Biochemist: The target is ribosomal silencing factor RsfS from Planctomycetaceae: MQTTNGDTEISQPEMDHSREEQLRESRKNAIRCARVADEYKCKDVVVLDMSTVTPIVDFFVLGTGITPRQMRAAADESDRVLEQTGNGRIGMEGRDSNVWVLNDYGDIVLHLFSSEAREMYNLEGLWADAKLVDWKTEEAE

The starting nanobody, numbered sequentially, is: QVQLVESGGGLVQVGGSLRLSCVVSGSILDLGIVGWYRQAPGKRREMVADITPNGETNYAGSVKGRFTISRDNAKKTSYLQMNNVKPEDTGVYYCRLLQFRFYWGQGTQVTVSS

A model of the two together, with the target as the first chain:
Amino acid sequence: MQTTNGDTEISQPEMDHSREEQLRESRKNAIRCARVADEYKCKDVVVLDMSTVTPIVDFFVLGTGITPRQMRAAADESDRVLEQTGNGRIGMEGRDSNVWVLNDYGDIVLHLFSSEAREMYNLEGLWADAKLVDWKTEEAE
Amino acid sequence: QVQLVESGGGLVQVGGSLRLSCVVSGSILDLGIVGWYRQAPGKRREMVADITPNGETNYAGSVKGRFTISRDNAKKTSYLQMNNVKPEDTGVYYCRLLQFRFYWGQGTQVTVSS
Repeated sequence: MQTTNGDTEISQPEMDHSREEQLRESRKNAIRCARVADEYKCKDVVVLDMSTVTPIVDFFVLGTGITPRQMRAAADESDRVLEQTGNGRIGMEGRDSNVWVLNDYGDIVLHLFSSEAREMYNLEGLWADAKLVDWKTEEAE
Repeated sequence: QVQLVESGGGLVQVGGSLRLSCVVSGSILDLGIVGWYRQAPGKRREMVADITPNGETNYAGSVKGRFTISRDNAKKTSYLQMNNVKPEDTGVYYCRLLQFRFYWGQGTQVTVSS
């Protein structure tokens, strides 16, 4: 182990120790949602890091589905996966929609769109300042 | 804090017209995606129309051609013009805003009388 004299890196637990931990967990869960969408054959799966854009939500997970059944299945599996981590859904819209399915987990919002809706609503353009998370290669536990 | 206040509901005769408004207040820079939803007693809340920041619109099949959604970004307000109303249009109409996550208004009652 290296010795780093003058390592005065002080975590800021009094400012937001639980915030840092929450962000790490939220990121892992966002990656899990993205992988579920990918496993269910959604296209153009993207994770946006919203935590530097707003204090209201930490991550968006976006995907493009081909059928309502596929999008519903992906959203239902995301619910199951996140419930196991204690991050249950607090809101849901369009569960049977052929256009836009939205699951709100508080810190993470999952958006599944038809191809036409993905382009029309253009959340990536609306939030172009958000950083992309490399969900394909980043480890999620 | 973000607040949505709907207004303009009330009693309207079959075939008549009514305009609903949704005023968004609070700490937002630009008005996001606004939607109108409705719920009849004992039924699920359903989408009626929505409109994007650049003016793209989407309508439920049951209201297409009769209802028009619009927005005034300077006033942070959305309007739902309801024309040629039918009894099945009766319900509580809710405004929904997607601004990072979604927010709901309290709703305004629309009652279509025969």

Structural biologist: All structures and binding effects here are computed predictions, not laboratory measurements.

Biochemist: What does F100->I do in the binder's CDR3?

Structural biologist: It scores below the starting design, our template. F100 nestles against target M50, V53, T54, I56 and W127. Isoleucine yields no reliable pose, perhaps because it covers this largely hydrophobic patch less well.

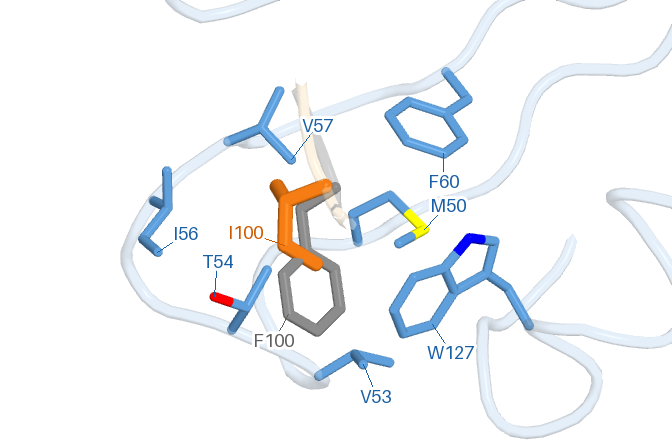
F100->I, with the old side chain gray, the new one orange, and target residues including M50, I56 and W127 blue. Here and below, any dashes link polar atoms that lie close in one sampled model; the text follows the consensus of the predictions, so the two can differ.

Biochemist: And D50->K + F100->D, spanning CDR2 and CDR3?

Structural biologist: Predicted binding is far weaker. Binder D50 normally touches and hydrogen-bonds to target Y121. Lysine may disrupt that, while aspartate at 100 brings charge to a greasy surface. The pose is uncertain, and the two effects can't be separated.

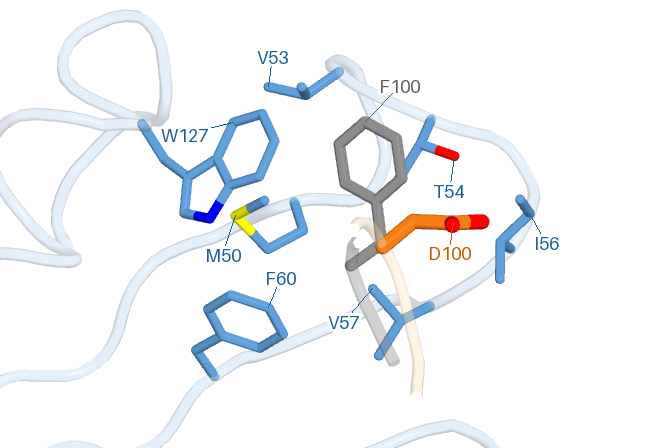
F100->D, overlaid on the template's pose near target M50, I56 and W127.

Biochemist: What about F100->L?

Structural biologist: The calculation strongly disfavors it and finds no dependable pose. Leucine is hydrophobic too, so the patch around target W127 may need the ring's flat shape.

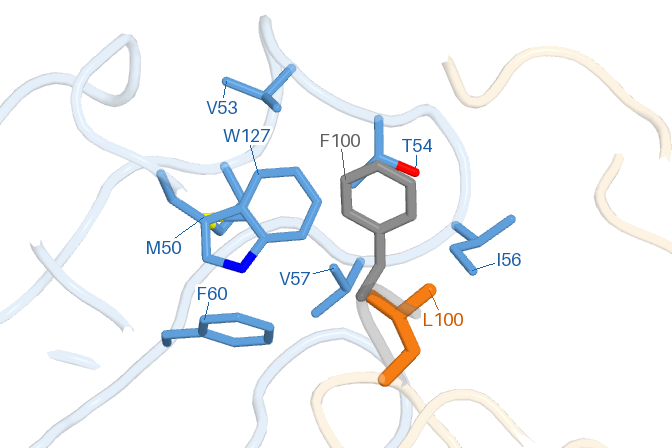
F100->L beside target M50, I56 and W127.

Biochemist: How does F100->V fare?

Structural biologist: It scores below the template. Valine probably cannot reach across the same patch, though without a trustworthy pose, contacts don't explain why it suffers less than leucine.

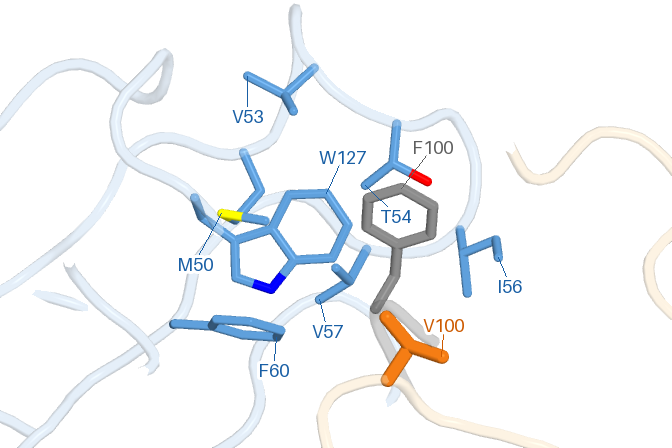
F100->V near target V53, I56 and W127.

Biochemist: What happens with D50->W in CDR2?

Structural biologist: By the model, it is much less likely to bind. Its placement is unresolved; the bulky indole may not fit where aspartate hydrogen-bonds to target Y121.

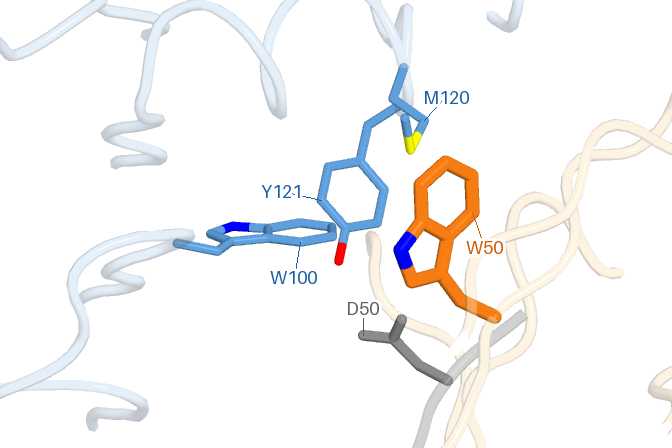
D50->W with target W100, M120 and Y121.

Biochemist: And a positive charge in CDR3, F100->R?

Structural biologist: It scores far below the template, with no convincing pose. Burying a charge where phenylalanine meets target M50 and I56 would presumably be costly.

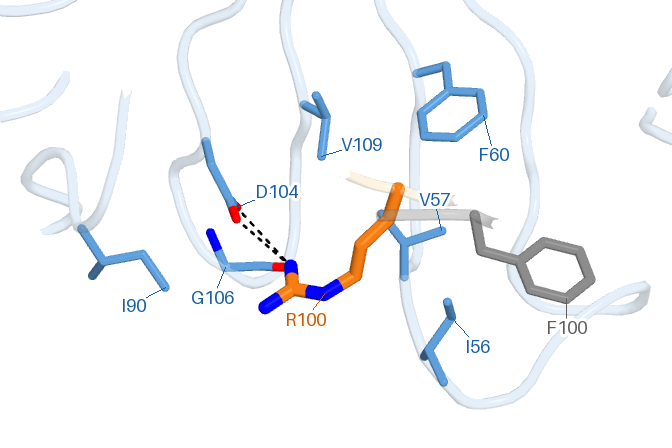
F100->R with target I56, F60 and D104.

Biochemist: What about I33->Y + Y103->D, in CDR1 and CDR3?

Structural biologist: Predicted binding is much weaker. Binder I33 rests against target Y121, while binder Y103 only grazes target I56. Crowding at 33 is plausible, but the pair has no reliable pose, and either change could be responsible.

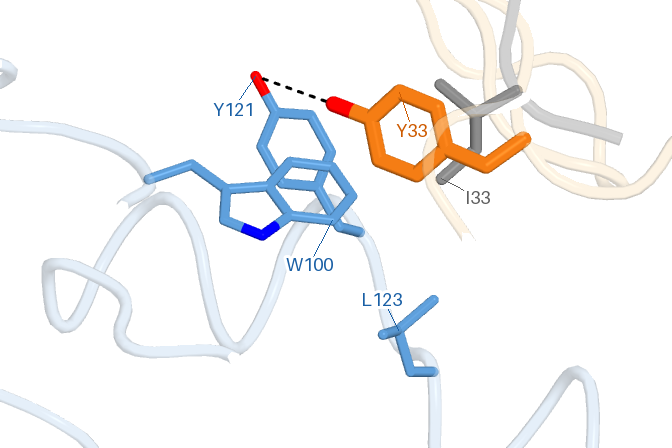
I33->Y beside target W100, Y121 and L123.

Biochemist: And Y103->I alone?

Structural biologist: The calculation disfavors it. The faint touch on target I56 goes, and neighboring contacts shift. Binder Q99 gains contact with target F60 and L123, plus a backbone hydrogen bond to H111. But binder F100 loses target M50 and V53, and binder R101 loses its salt bridge to target D104. Those losses apparently outweigh the gains.

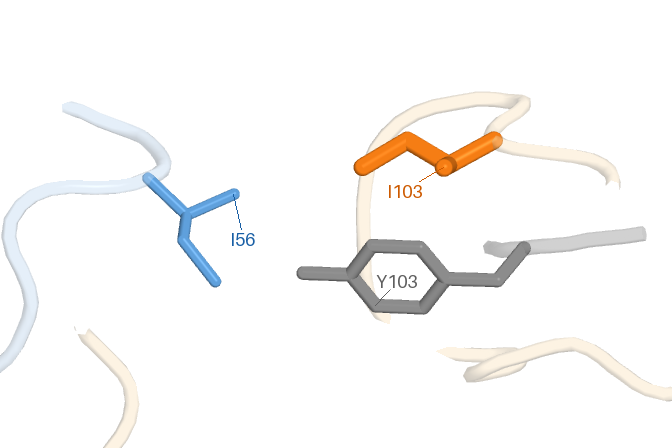
Y103->I near target I56.

Biochemist: How about I33->T + L98->Q, in CDR1 and CDR3?

Structural biologist: That step scores far below the template. Binder I33 meets target Y121, and binder L98 lies against target W100 and H111. Polar replacements may suit these rings poorly, but the pose is uncertain and neither change is isolated.

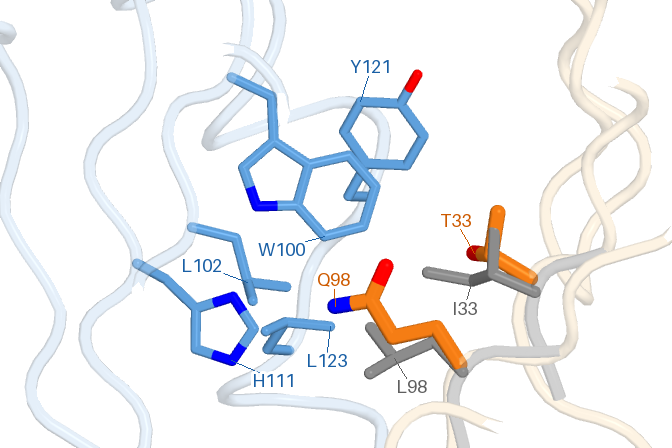
I33->T + L98->Q, overlaid on the template's pose near target W100, H111 and Y121.

Biochemist: What does Y103->W do?

Structural biologist: Predicted binding is about the same, so the template stays. Tryptophan makes fuller contact with target I56 than tyrosine does, without evident benefit.

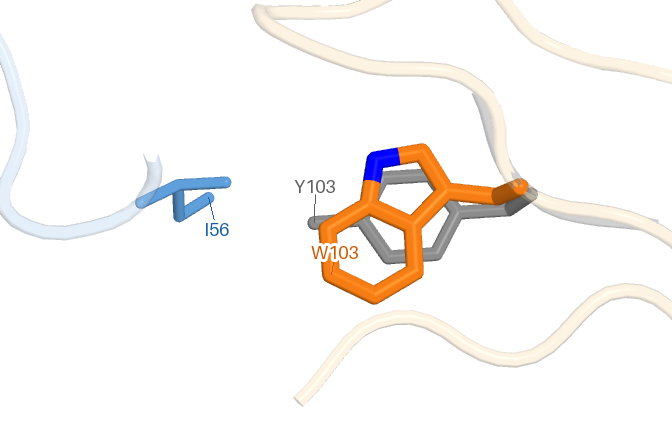
Y103->W beside target I56.

Biochemist: And its CDR3 neighbor, F102->P?

Structural biologist: The calculation favors it, and it becomes the template. Proline touches target E93 and L102 just as phenylalanine does, while binder F100 loses target V53. The contacts don't explain the gain; proline's restricted backbone might steady the loop.

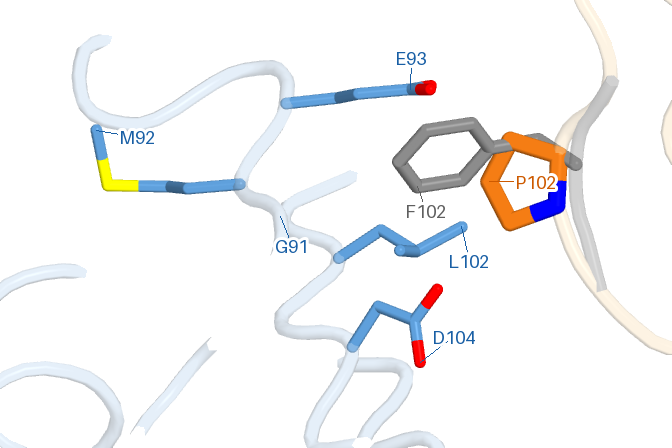
F102->P with target E93, L102 and D104.

Biochemist: With P102 in place, what about I33->E in CDR1?

Structural biologist: Predicted binding is far weaker, and no clear pose emerges. A carboxylate is probably a poor substitute for isoleucine's hydrocarbon against target Y121.

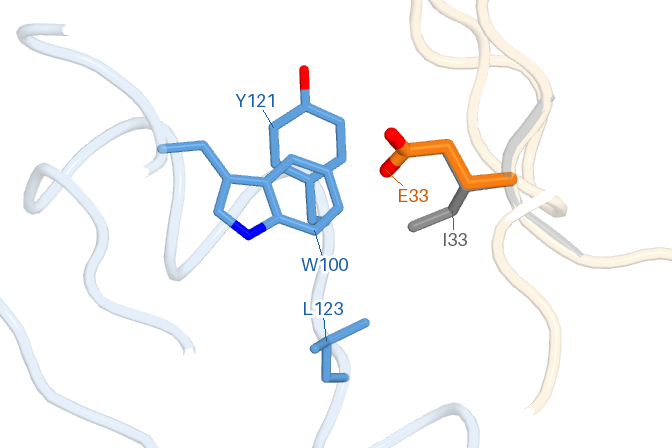
I33->E, overlaid on the template's pose near target W100, Y121 and L123.

Biochemist: And the opposite charge, I33->K?

Structural biologist: It is also strongly disfavored by the calculation, again without a settled pose. Together, these steps suggest that the surface at target Y121 prefers a nonpolar partner to either charge.

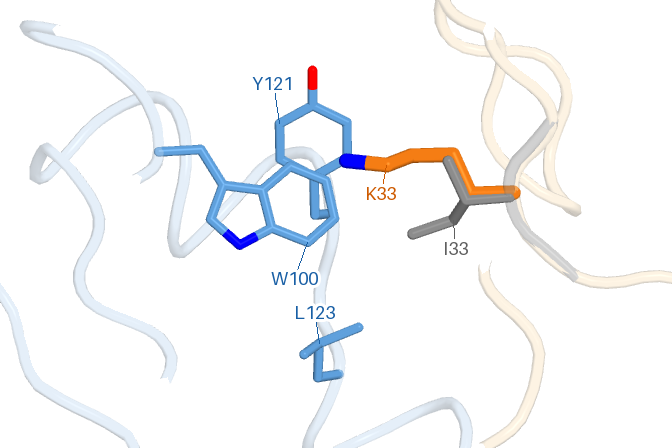
I33->K, overlaid on the template's pose beside target W100, Y121 and L123.

Biochemist: What happens with L98->F in CDR3?

Structural biologist: It scores above the template and is carried forward. Phenylalanine keeps leucine's contacts with target W100 and H111 and adds F60, L102 and L123. Binder Q99 also gains contact with target W127. The larger ring seems to fill this aromatic, hydrophobic pocket better.

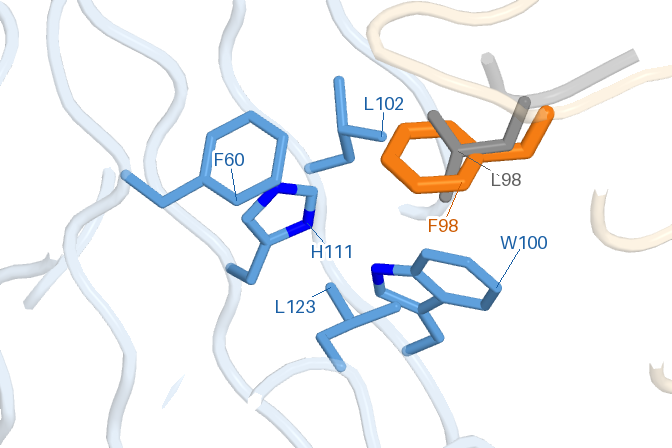
L98->F among target F60, W100, L102, H111 and L123.

Biochemist: And E56->N + Y103->E, in CDR2 and CDR3?

Structural biologist: Predicted binding is stronger, so both join the template. Binder N56 touches target M120, as the glutamate does. Binder E103 gives up tyrosine's brush with target I56, and binder P53 loses target L126. These contacts don't account for the gain, and neither change can be credited alone.

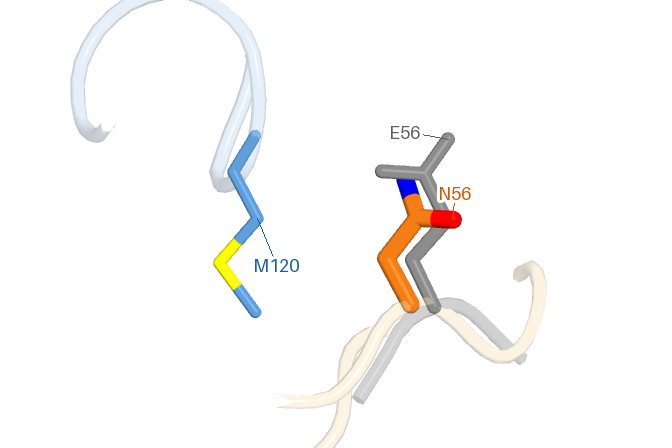
E56->N beside target M120.

Biochemist: What about G32->L + Q99->F, in CDR1 and CDR3?

Structural biologist: The pair is far less likely to bind, by the model. Binder G32 has no consistent target partner, while binder Q99 leans on target W127. The variant can't be placed reliably; replacing glycine might strain CDR1, but this step alone can't tell.

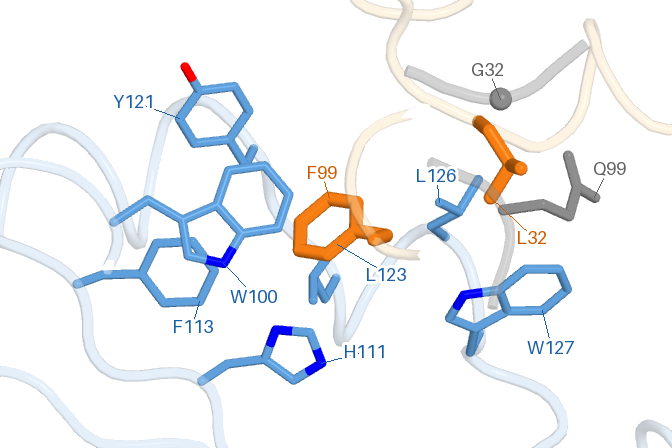
G32->L + Q99->F, overlaid on the template's pose near target Y121, L123 and W127.

Biochemist: And with a CDR2 change instead, N58->P + Q99->F?

Structural biologist: It scores about level with the template, which stays. Binder N58 only skims target V99, M120 and Y121, whereas proline sits against the latter two. Binder F99 keeps contact with target W127. Binder N56 gains a hydrogen bond to target M120's backbone, and binder R96 meets target W100. Conversely, binder T52 loses target M120, and binder R44 approaches the like-charged target R95. These effects may cancel.

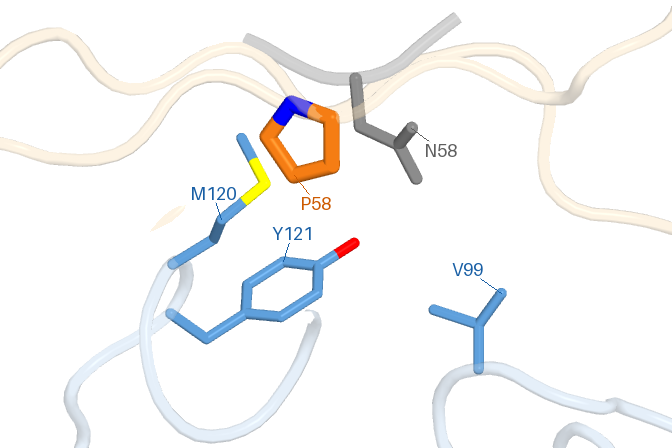
N58->P with target V99, M120 and Y121.

Biochemist: What does Q99->F do by itself?

Structural biologist: It scores below the template and is dropped. Phenylalanine keeps the contact with target W127 and adds a backbone hydrogen bond to it, so the contacts leave the decline unexplained. By comparison, binder P58 appears to offset the cost of F99, while L32 appears to deepen it.

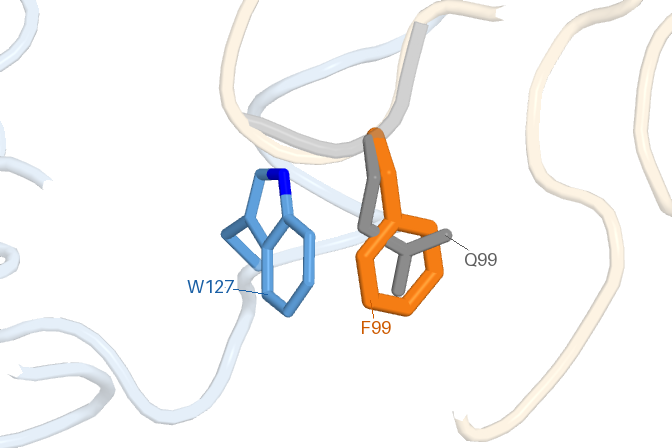
Q99->F beside target W127.

Biochemist: Which design comes out best overall?

Structural biologist: The one carrying E56->N + L98->F + F102->P + Y103->E. It scores far above the start, with a confidently modelled interface: QVQLVESGGGLVQVGGSLRLSCVVSGSILDLGIVGWYRQAPGKRREMVADITPNGNTNYAGSVKGRFTISRDNAKKTSYLQMNNVKPEDTGVYYCRLFQFRPEWGQGTQVTVSS

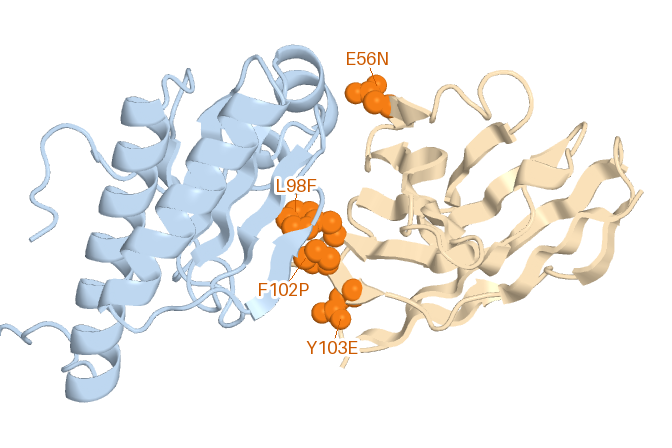
The final complex, with the target pale blue, the binder pale orange and the changed side chains as orange spheres.

Biochemist: So what does this target want from a binder?

Structural biologist: The predictions favor two aromatic anchors in CDR3: F98 among target F60, W100, L102, H111 and L123, and F100 against target M50, T54, I56, V57 and W127. They prefer glutamine to phenylalanine between them, and proline at binder position 102. Around target Y121, they favor the binder's nonpolar I33 and small, hydrogen-bonding D50, with binder T52 and N56 touching target M120. Binder N56 and E103 are supported only as a pair.

Modelled salt bridges join binder R44, R96 and R101 to target D96, E93 and D104, respectively, and binder W104 hydrogen-bonds to target E93, though no step changes those residues.

The predictions argue against aliphatic or charged replacements for binder F100, charge at 33 and tryptophan's bulk at 50. Extra contacts alone, as with binder W103 or F99, don't ensure stronger predicted binding.